A glutamate on one strand of the DUF2190 family protein from Cereibacter sits next to an aspartate, forming an acidic patch close to an exposed tyrosine and valine. This surface is the target site for a nanobody of 124 residues. Every structure and binding outcome described here is computed, and none is measured.

Target sequence: MAETFRNARLAPLPSIGTAGFGTVYTCPAGKTAVILSAQVANVEAAQVGVSLRWTDASVGGAVTYLTDEVQVPAAAALNPLAGKLVLEAGDTLEAGQEGSPLAALNLSVSVLELDNA

Starting nanobody: DVQLVESGGGLVQPGGSLRLSCAYSGSLSNWRELDWYRQAPGKERELVAGIYRSKNYPADSTNYADSVKGRFTISRDSAKNTVYLQMNSLKPEDTAVYYCNALVLVGLQGNNYWGQGTQVTVSS

The predicted pose of the binder on its target:
């Protein structure tokens, strides 16, 4: 069984209202992914909201929000995950920001990919 | 129990216009997104246009697929629980079944509700 560590970035986050959610990571076919860590950093001088969600491909694209416009203070960062997040093949992790200024938030994630048995 | 109903589809010549309507149940009035999708025969369903309603920031935000920008306009009348798609300068490539979708959050869980679809055919 192969294990692969990966990272993914979405920097800057898109503004949901103008560009929709951006895809951070899609779990490849034949794999299971564990999101090991996530960090959102606000690189601007004003508070901006972050939304992070994942989509369950196996149940018709059902969406679960991990944060829903949680406010990230100016020049601050937050970790939106309380623990690990498991994604099955085809599931996606998506993110975006709301508020001004645009292009304020950067997201970095660490991922462990496992081959399905 | 029907929760979204599309109407306004039909046959139109290239260059023509149609206005689609989607009436949604009042139980969906707290929607986060209202979207129009379309599906042509043999193709996957694709997003056409959407309205996103931020909980913390004013003003609706709209987005469009590149293939329809400048030709289609999404709008809403929330007093009537209705979302519209104004489709101008229609092309044969716009032929599809058009679906209305609402994304509604209960807590952090988002549920999608789909209409049955309305056929749009662009043909001379």
């Amino acid at each position: 069984m192969a294990e692969t560590f990966r990272n993914a970035r979405l920097a800057p986050l898109p503004s949901i209202g103008t560009a929709g959610f951006g895809t951070v990571y899609t779990c490849p076919a034949g794999k299971t992914a564990v999101i090991l860590s996530a960090q959102v950093a606000n690189v601007e001088a004003a508070q901006v909201g972050v939304s992070l969600r994942w989509t369950d491909a196996s149940v018709g694209g059902a969406v679960t929000y991990l944060t829903d416009e949680v406010q990230v203070p100016a020049a601050a960062a937050l970790n939106p995950l309380a623990g690990k997040l498991v994604l099955e093949a085809g599931d996606t992790l998506e993110a975006g920001q709301e508020g001004s200024p645009l292009a304020a938030l950067n997201l970095s994630v660490s991922v462990l990919e496992l081959d399905n048995a | 129990d029907v929760q979204l109903v599309e109407s306004g589809g039909g046959l139109v010549q290239p260059g023509g216009s149609l206005r689609l309507s989607c009436a949604y149940s009042g139980s969906l009035s707290n929607w986060r997104e209202l979207d129009w999708y379309r599906q042509a025969p043999g193709k996957e369903r694709e997003l056409v246009a959407g309205i996103y309603r931020s909980k913390n920031y004013p003003a609706d935000s709209t987005n469009y697929a590149d293939s329809v920008k400048g030709r289609f306009t999404i709008s809403r009348d929330s007093a009537k629980n209705t979302v519209y798609l104004q489709m101008n300068s229609l092309k044969p490539e716009d032929t599809a079944v058009y679906y209305c979708n609402a994304l509604v959050l209960v807590g952090l869980q988002g549920n999608n509700y789909w209409g049955q679809g309305t056929q749009v055919t662009v043909s001379s």

Residues are numbered sequentially along each chain, not by an antibody scheme. In the starting model, the binder's CDR1 forms salt bridges with target Asp68 and Arg53, CDR2 gathers around target Glu69, and CDR3 pairs its backbone with the target strand from Val63 to Tyr65. Each design is made from the parent, the best design so far, and is compared with it.

## Design 1: Arg32→Met and Gly110→Glu

After Arg32→Met and Gly110→Glu, the binder is predicted to hold the target far more loosely than the parent does. In the parent, binder Arg32 pairs with target Asp68, and binder Gly110 bonds backbone to backbone with target Val63. The variant cannot be placed reliably, and the effects of the replacements cannot be separated.

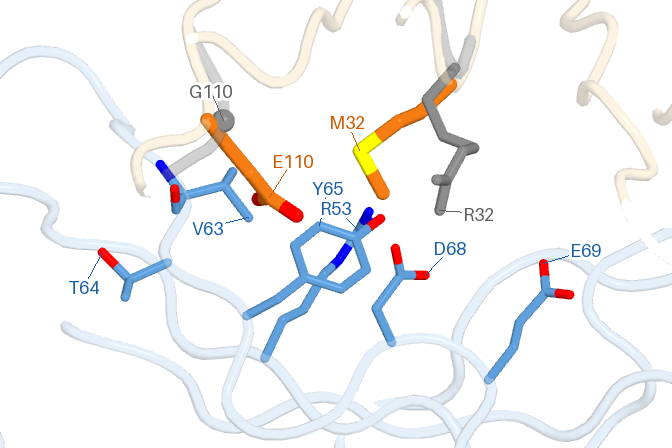
Arg32→Met and Gly110→Glu laid onto the parent's pose near target Val63 and Asp68, with old side chains gray, new ones orange and target residues blue. These views use one predicted model apiece and draw its polar contacts as dashes; the description keeps to bonds found in a majority of the models.

## Design 2: Leu103→Trp

Modelling Leu103→Trp suggests much poorer binding. The CDR3 leucine rests against target Val63, whereas the tryptophan variant finds no convincing position. The indole may be too bulky for this spot.

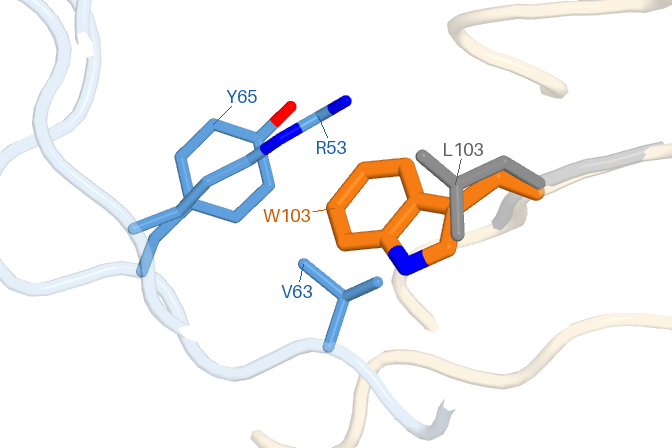
Leu103→Trp laid onto the parent's pose, with target Arg53, Val63 and Tyr65.

## Design 3: Leu103→Pro

What Leu103→Pro produces is weaker predicted binding. Proline touches target Val63 and Tyr65, but the binder shifts: CDR1 gains contacts, while binder Asn56 loses its backbone-mediated hydrogen bonds with target Glu69. The rigid ring may distort the base of CDR3 and so displace the other loops.

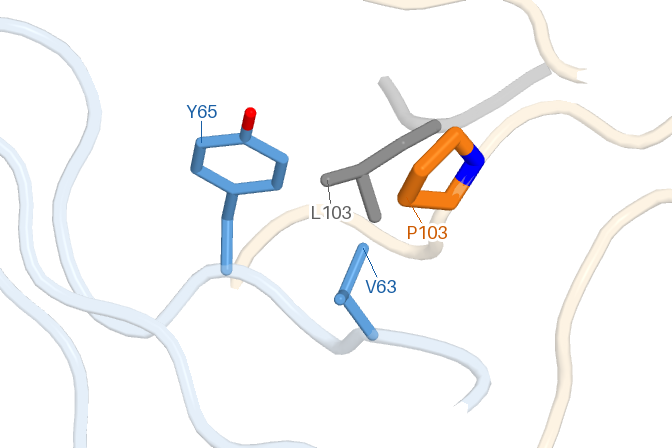
Leu103→Pro beside target Val63 and Tyr65, with the parent laid onto the new pose.

## Design 4: Leu103→Tyr

Leu103→Tyr makes for a much worse binder in the prediction. No trustworthy arrangement replaces the leucine's packing on target Val63. Taken with tryptophan and proline, this suggests that the position suits a moderate aliphatic side chain on an unconstrained backbone.

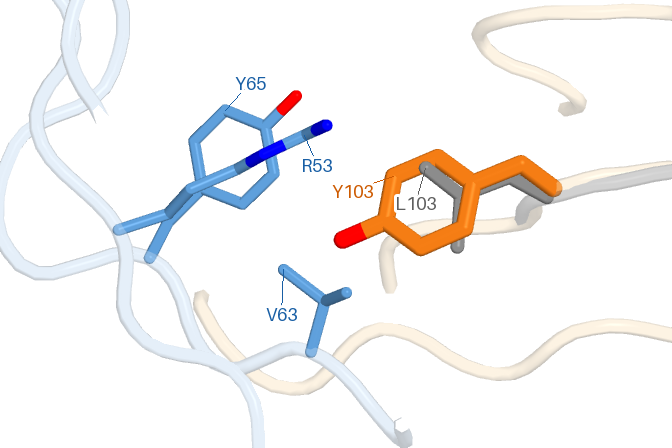
Leu103→Tyr with target Arg53, Val63 and Tyr65.

## Design 5: Ser54→Asn

With Ser54→Asn, binding is expected to decrease relative to the parent. Both CDR2 side chains lie against target Glu98, but only serine hydrogen-bonds to target Glu69. Its short hydroxyl probably fits that carboxylate better, and new contacts from binder Arg32 and Tyr52 do not appear to compensate.

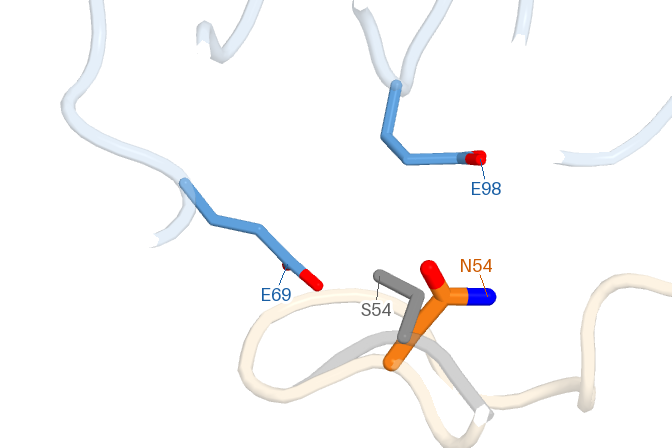
Ser54→Asn with target Glu69 and Glu98.

## Design 6: Lys55→Arg

After Lys55→Arg, the modelled grip is looser than the parent's. Arginine keeps the salt bridge to target Asp68 and the backbone bond to target Glu69, but gives up lysine's packing on both and its hydrogen bond to the Asp68 backbone. Neighbouring binder Asn56 and Tyr57 also lose hydrogen bonds, so shape seems to matter here as well as charge.

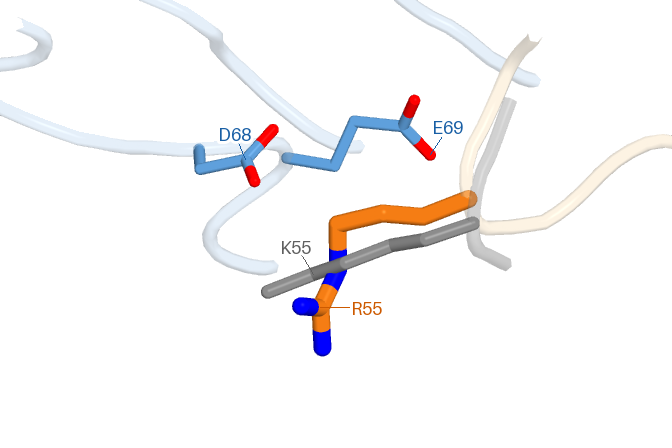
Lys55→Arg with target Asp68 and Glu69.

## Design 7: Asn56→His and Leu108→Ile

The variant carrying Asn56→His and Leu108→Ile is predicted to associate less readily than the parent. Histidine preserves the hydrogen bonds with target Glu69 and adds packing. Isoleucine keeps the backbone pairing with target Tyr65, but its side chain lies against target Thr64 instead. Leaving the tyrosine may be the cost, although neither replacement is tested alone.

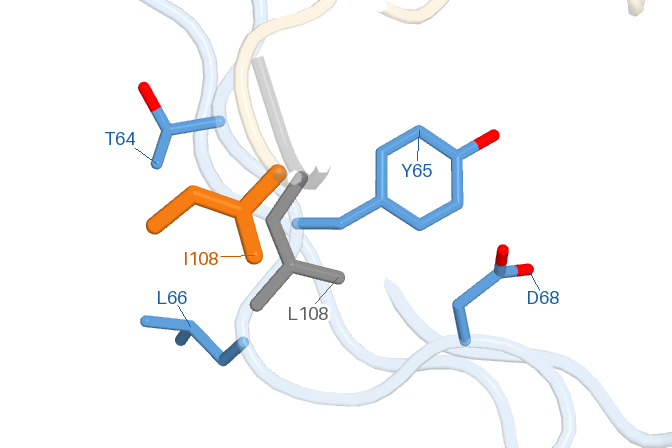
Leu108→Ile with target Thr64, Tyr65, Leu66 and Asp68.

## Design 8: Tyr52→Phe and Tyr57→Glu

Modelling Tyr52→Phe with Tyr57→Glu suggests far poorer binding, with no dependable complex. In the parent, binder Tyr52 touches target Ile16, while binder Tyr57 lies over target Glu98 and Gly99 and hydrogen-bonds to target Gln71 and the Glu98 backbone. A glutamate there could be repelled by Glu98, but the hydroxyl lost at position 52 may also matter.

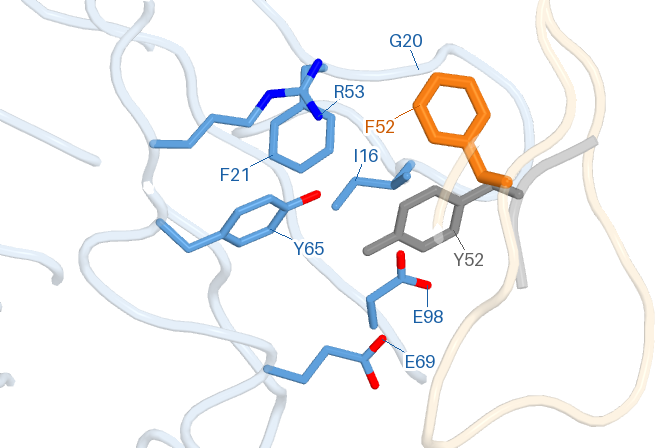
Tyr52→Phe with target Ile16, Phe21, Tyr65, Glu69 and Glu98.

## Design 9: Gly110→Tyr

Gly110→Tyr produces much weaker predicted binding. Glycine pairs with the backbone of target Val63, and the variant has no well-defined placement. A large side chain plausibly keeps the strands apart, which would also fit the earlier result with glutamate.

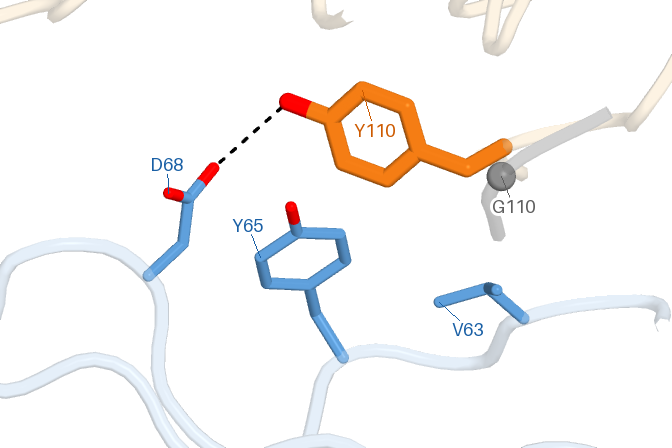
Gly110→Tyr with target Val63, Tyr65 and Asp68.

## Design 10: Glu33→Pro and Ser54→Thr

Together, Glu33→Pro and Ser54→Thr make for a far worse predicted binder. The parent's glutamate pairs with target Arg53 and its serine bonds to target Glu69, but the variant's contacts are too uncertain to read. Proline may strain CDR1, or threonine's methyl group may crowd CDR2.

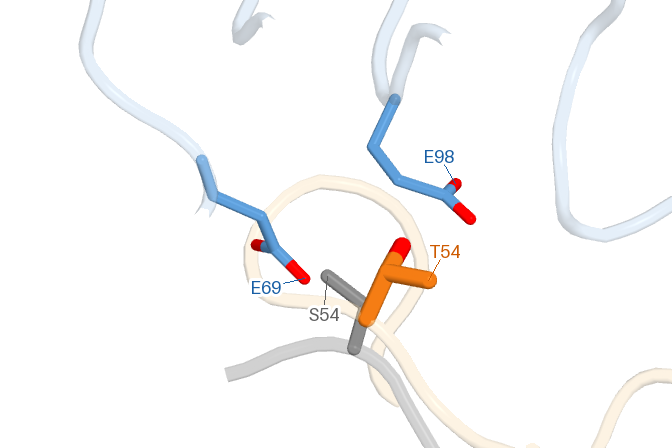
Ser54→Thr laid onto the parent's pose, with target Glu69 and Glu98.

## Design 11: Tyr52→Asp

With Tyr52→Asp, binding is expected to fall steeply. The ring that meets target Ile16 is gone, and no credible complex emerges. Aspartate probably suffers both from its small size and from bringing negative charge near target Glu69 and Glu98. The starting nanobody is still the parent.

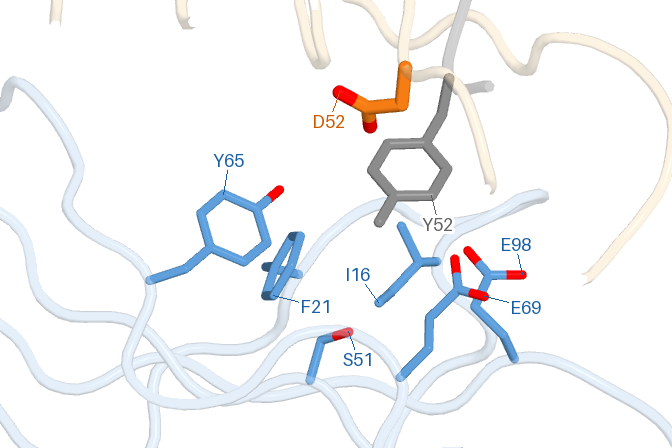
Tyr52→Asp with target Ile16, Phe21, Glu69 and Glu98.

## Design 12: Glu33→Gln

After Glu33→Gln, the binder is predicted to hold on more tightly than the parent. The salt bridge with target Arg53 becomes a hydrogen bond, and binder Tyr52 gains one to target Tyr65, although binder Lys55 and Asn56 lose some contacts with the acidic patch. The contacts alone do not explain the gain; removing a negative charge near a largely acidic site may. The replacement is carried forward.

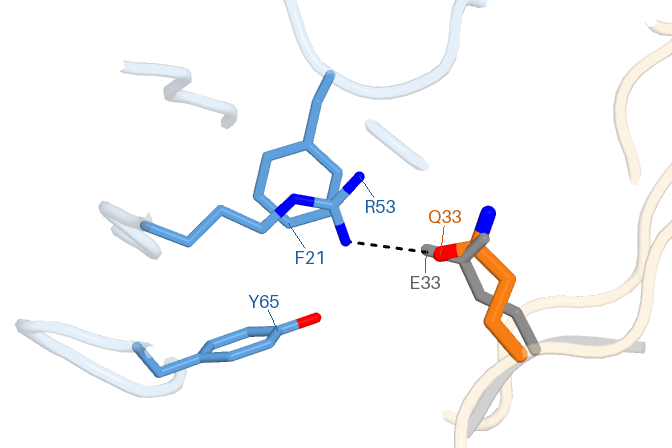
Glu33→Gln with target Phe21, Arg53 and Tyr65.

## Design 13: Leu105→Ile

The Leu105→Ile variant is predicted to associate more readily than the parent. Either CDR3 side chain rests on target Tyr65, and the differences lie elsewhere. Binder Tyr52 leaves target Phe21 and Tyr65 to touch target Gly17 and Glu98 and hydrogen-bond to target Glu69, while binder Gln33 releases target Arg53. Branching nearer the backbone may seat the loops differently. This design becomes the parent.

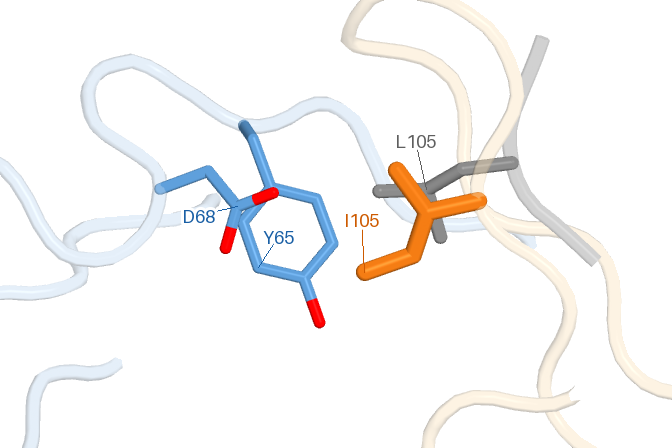
Leu105→Ile with target Tyr65 and Asp68.

## Design 14: Ile105→Met

Modelling Ile105→Met suggests poorer binding. Methionine still touches target Tyr65, but binder Tyr52 and Gln33 return to their previous partners. The flexible chain may support the newer arrangement less well, and isoleucine is retained.

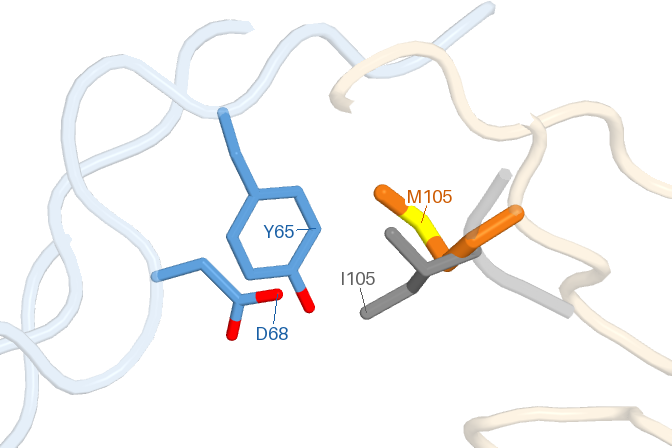
Ile105→Met with target Tyr65 and Asp68.

## Design 15: Tyr57→Arg and Asn112→Tyr

What Tyr57→Arg and Asn112→Tyr produce is tighter predicted binding. Arginine gives up the tyrosine's contacts with target Gln71 and Gly99, but stays against target Glu98 and forms a salt bridge with it. In CDR3, asparagine only hydrogen-bonds to the backbone of target Gly61, whereas tyrosine packs there, pairs backbone to backbone with it and bonds to target Arg53. Binder Ser54 also gains contacts with target Glu98. Charge pairing and broader packing could each contribute, and both replacements are carried forward.

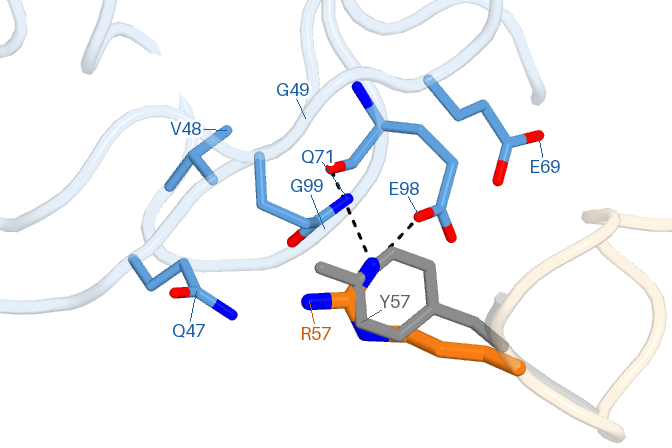
Tyr57→Arg with target Gln47, Glu69, Gln71, Glu98 and Gly99.

## Design 16: Ile105→Leu

Ile105→Leu makes for an essentially unchanged binder in the prediction. Packing on target Tyr65 persists, although binder Arg32 loses its salt bridge with target Glu69. Isoleucine's earlier advantage therefore seems to depend on the rest of the interface. The parent is kept.

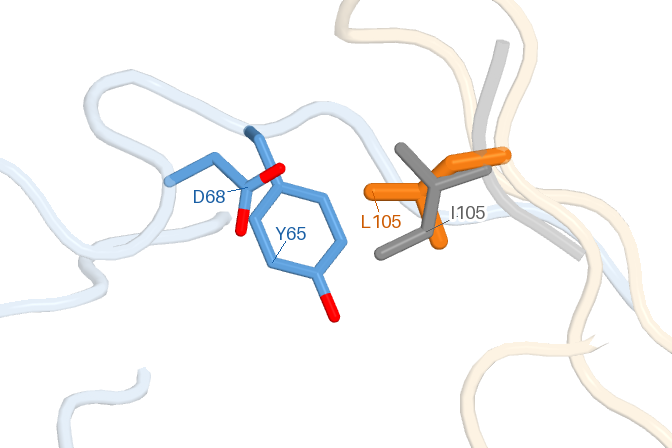
Ile105→Leu with target Tyr65 and Asp68.

## Design 17: Tyr52→Asp

When Tyr52→Asp is made in the current parent, binding is expected to drop sharply. The tyrosine now lies against target Ile16 and Gly17 and hydrogen-bonds to target Glu69, and the variant cannot be positioned with confidence. Gains elsewhere apparently cannot offset trading this ring for a carboxylate.

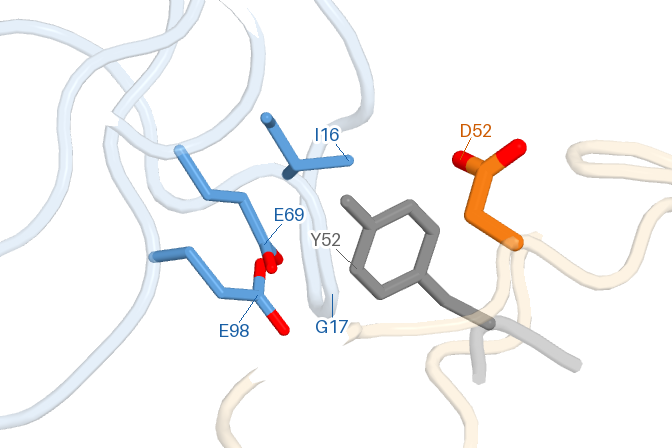
Tyr52→Asp with target Ile16, Gly17, Glu69 and Glu98.

## Design 18: Arg32→Tyr

After Arg32→Tyr, the computed hold on the target is far looser than the parent's. Arginine forms salt bridges with target Asp68 and Glu69, whereas the tyrosine variant yields no reliable complex. Loss of the positive charge is the likely cause, consistent with the earlier design containing methionine here.

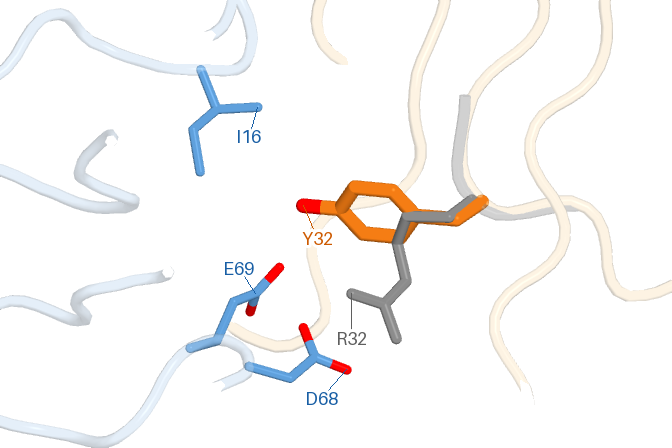
Arg32→Tyr laid onto the parent's pose, with target Ile16, Asp68 and Glu69.

## The resulting nanobody and the site's preferences

The best overall is design 15, which carries Glu33→Gln, Tyr57→Arg, Leu105→Ile and Asn112→Tyr. It is predicted to bind far better than the starting nanobody, and its interface is modelled with confidence.

Final sequence: DVQLVESGGGLVQPGGSLRLSCAYSGSLSNWRQLDWYRQAPGKERELVAGIYRSKNRPADSTNYADSVKGRFTISRDSAKNTVYLQMNSLKPEDTAVYYCNALVIVGLQGNYYWGQGTQVTVSS

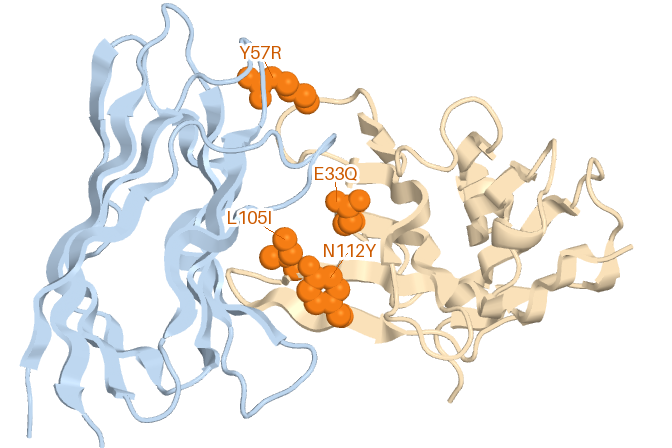
The whole final complex, with the target pale blue, the binder pale orange and side chains that differ from the start as orange spheres.

The predictions favor a binder that meets target Asp68, Glu69 and Glu98 with positive charges and hydrogen-bond donors. On the binder, this means arginine at 32, a small serine at 54 and lysine rather than arginine at 55, with Asn56 bonding to target Glu69. Binder Tyr52 supplies both a ring for target Ile16 and Gly17 and a hydroxyl for target Glu69. Neutral glutamine is preferred to glutamate at 33, even at the cost of a salt bridge. Binder Arg57 and Tyr112 are favored as a pair, with their separate contributions unknown.

Along the target strand from Val63 to Tyr65, the predictions favor close backbone pairing with CDR3, with glycine at 110 and moderate aliphatic side chains nearby: leucine at 103, isoleucine or (in the final setting) leucine at 105, and, less certainly, leucine at 108. They disfavor aromatic residues or proline at 103, bulk at 110, methionine at 105, loss of the charge at 32, and acidic residues in CDR2 facing the target's own carboxylates.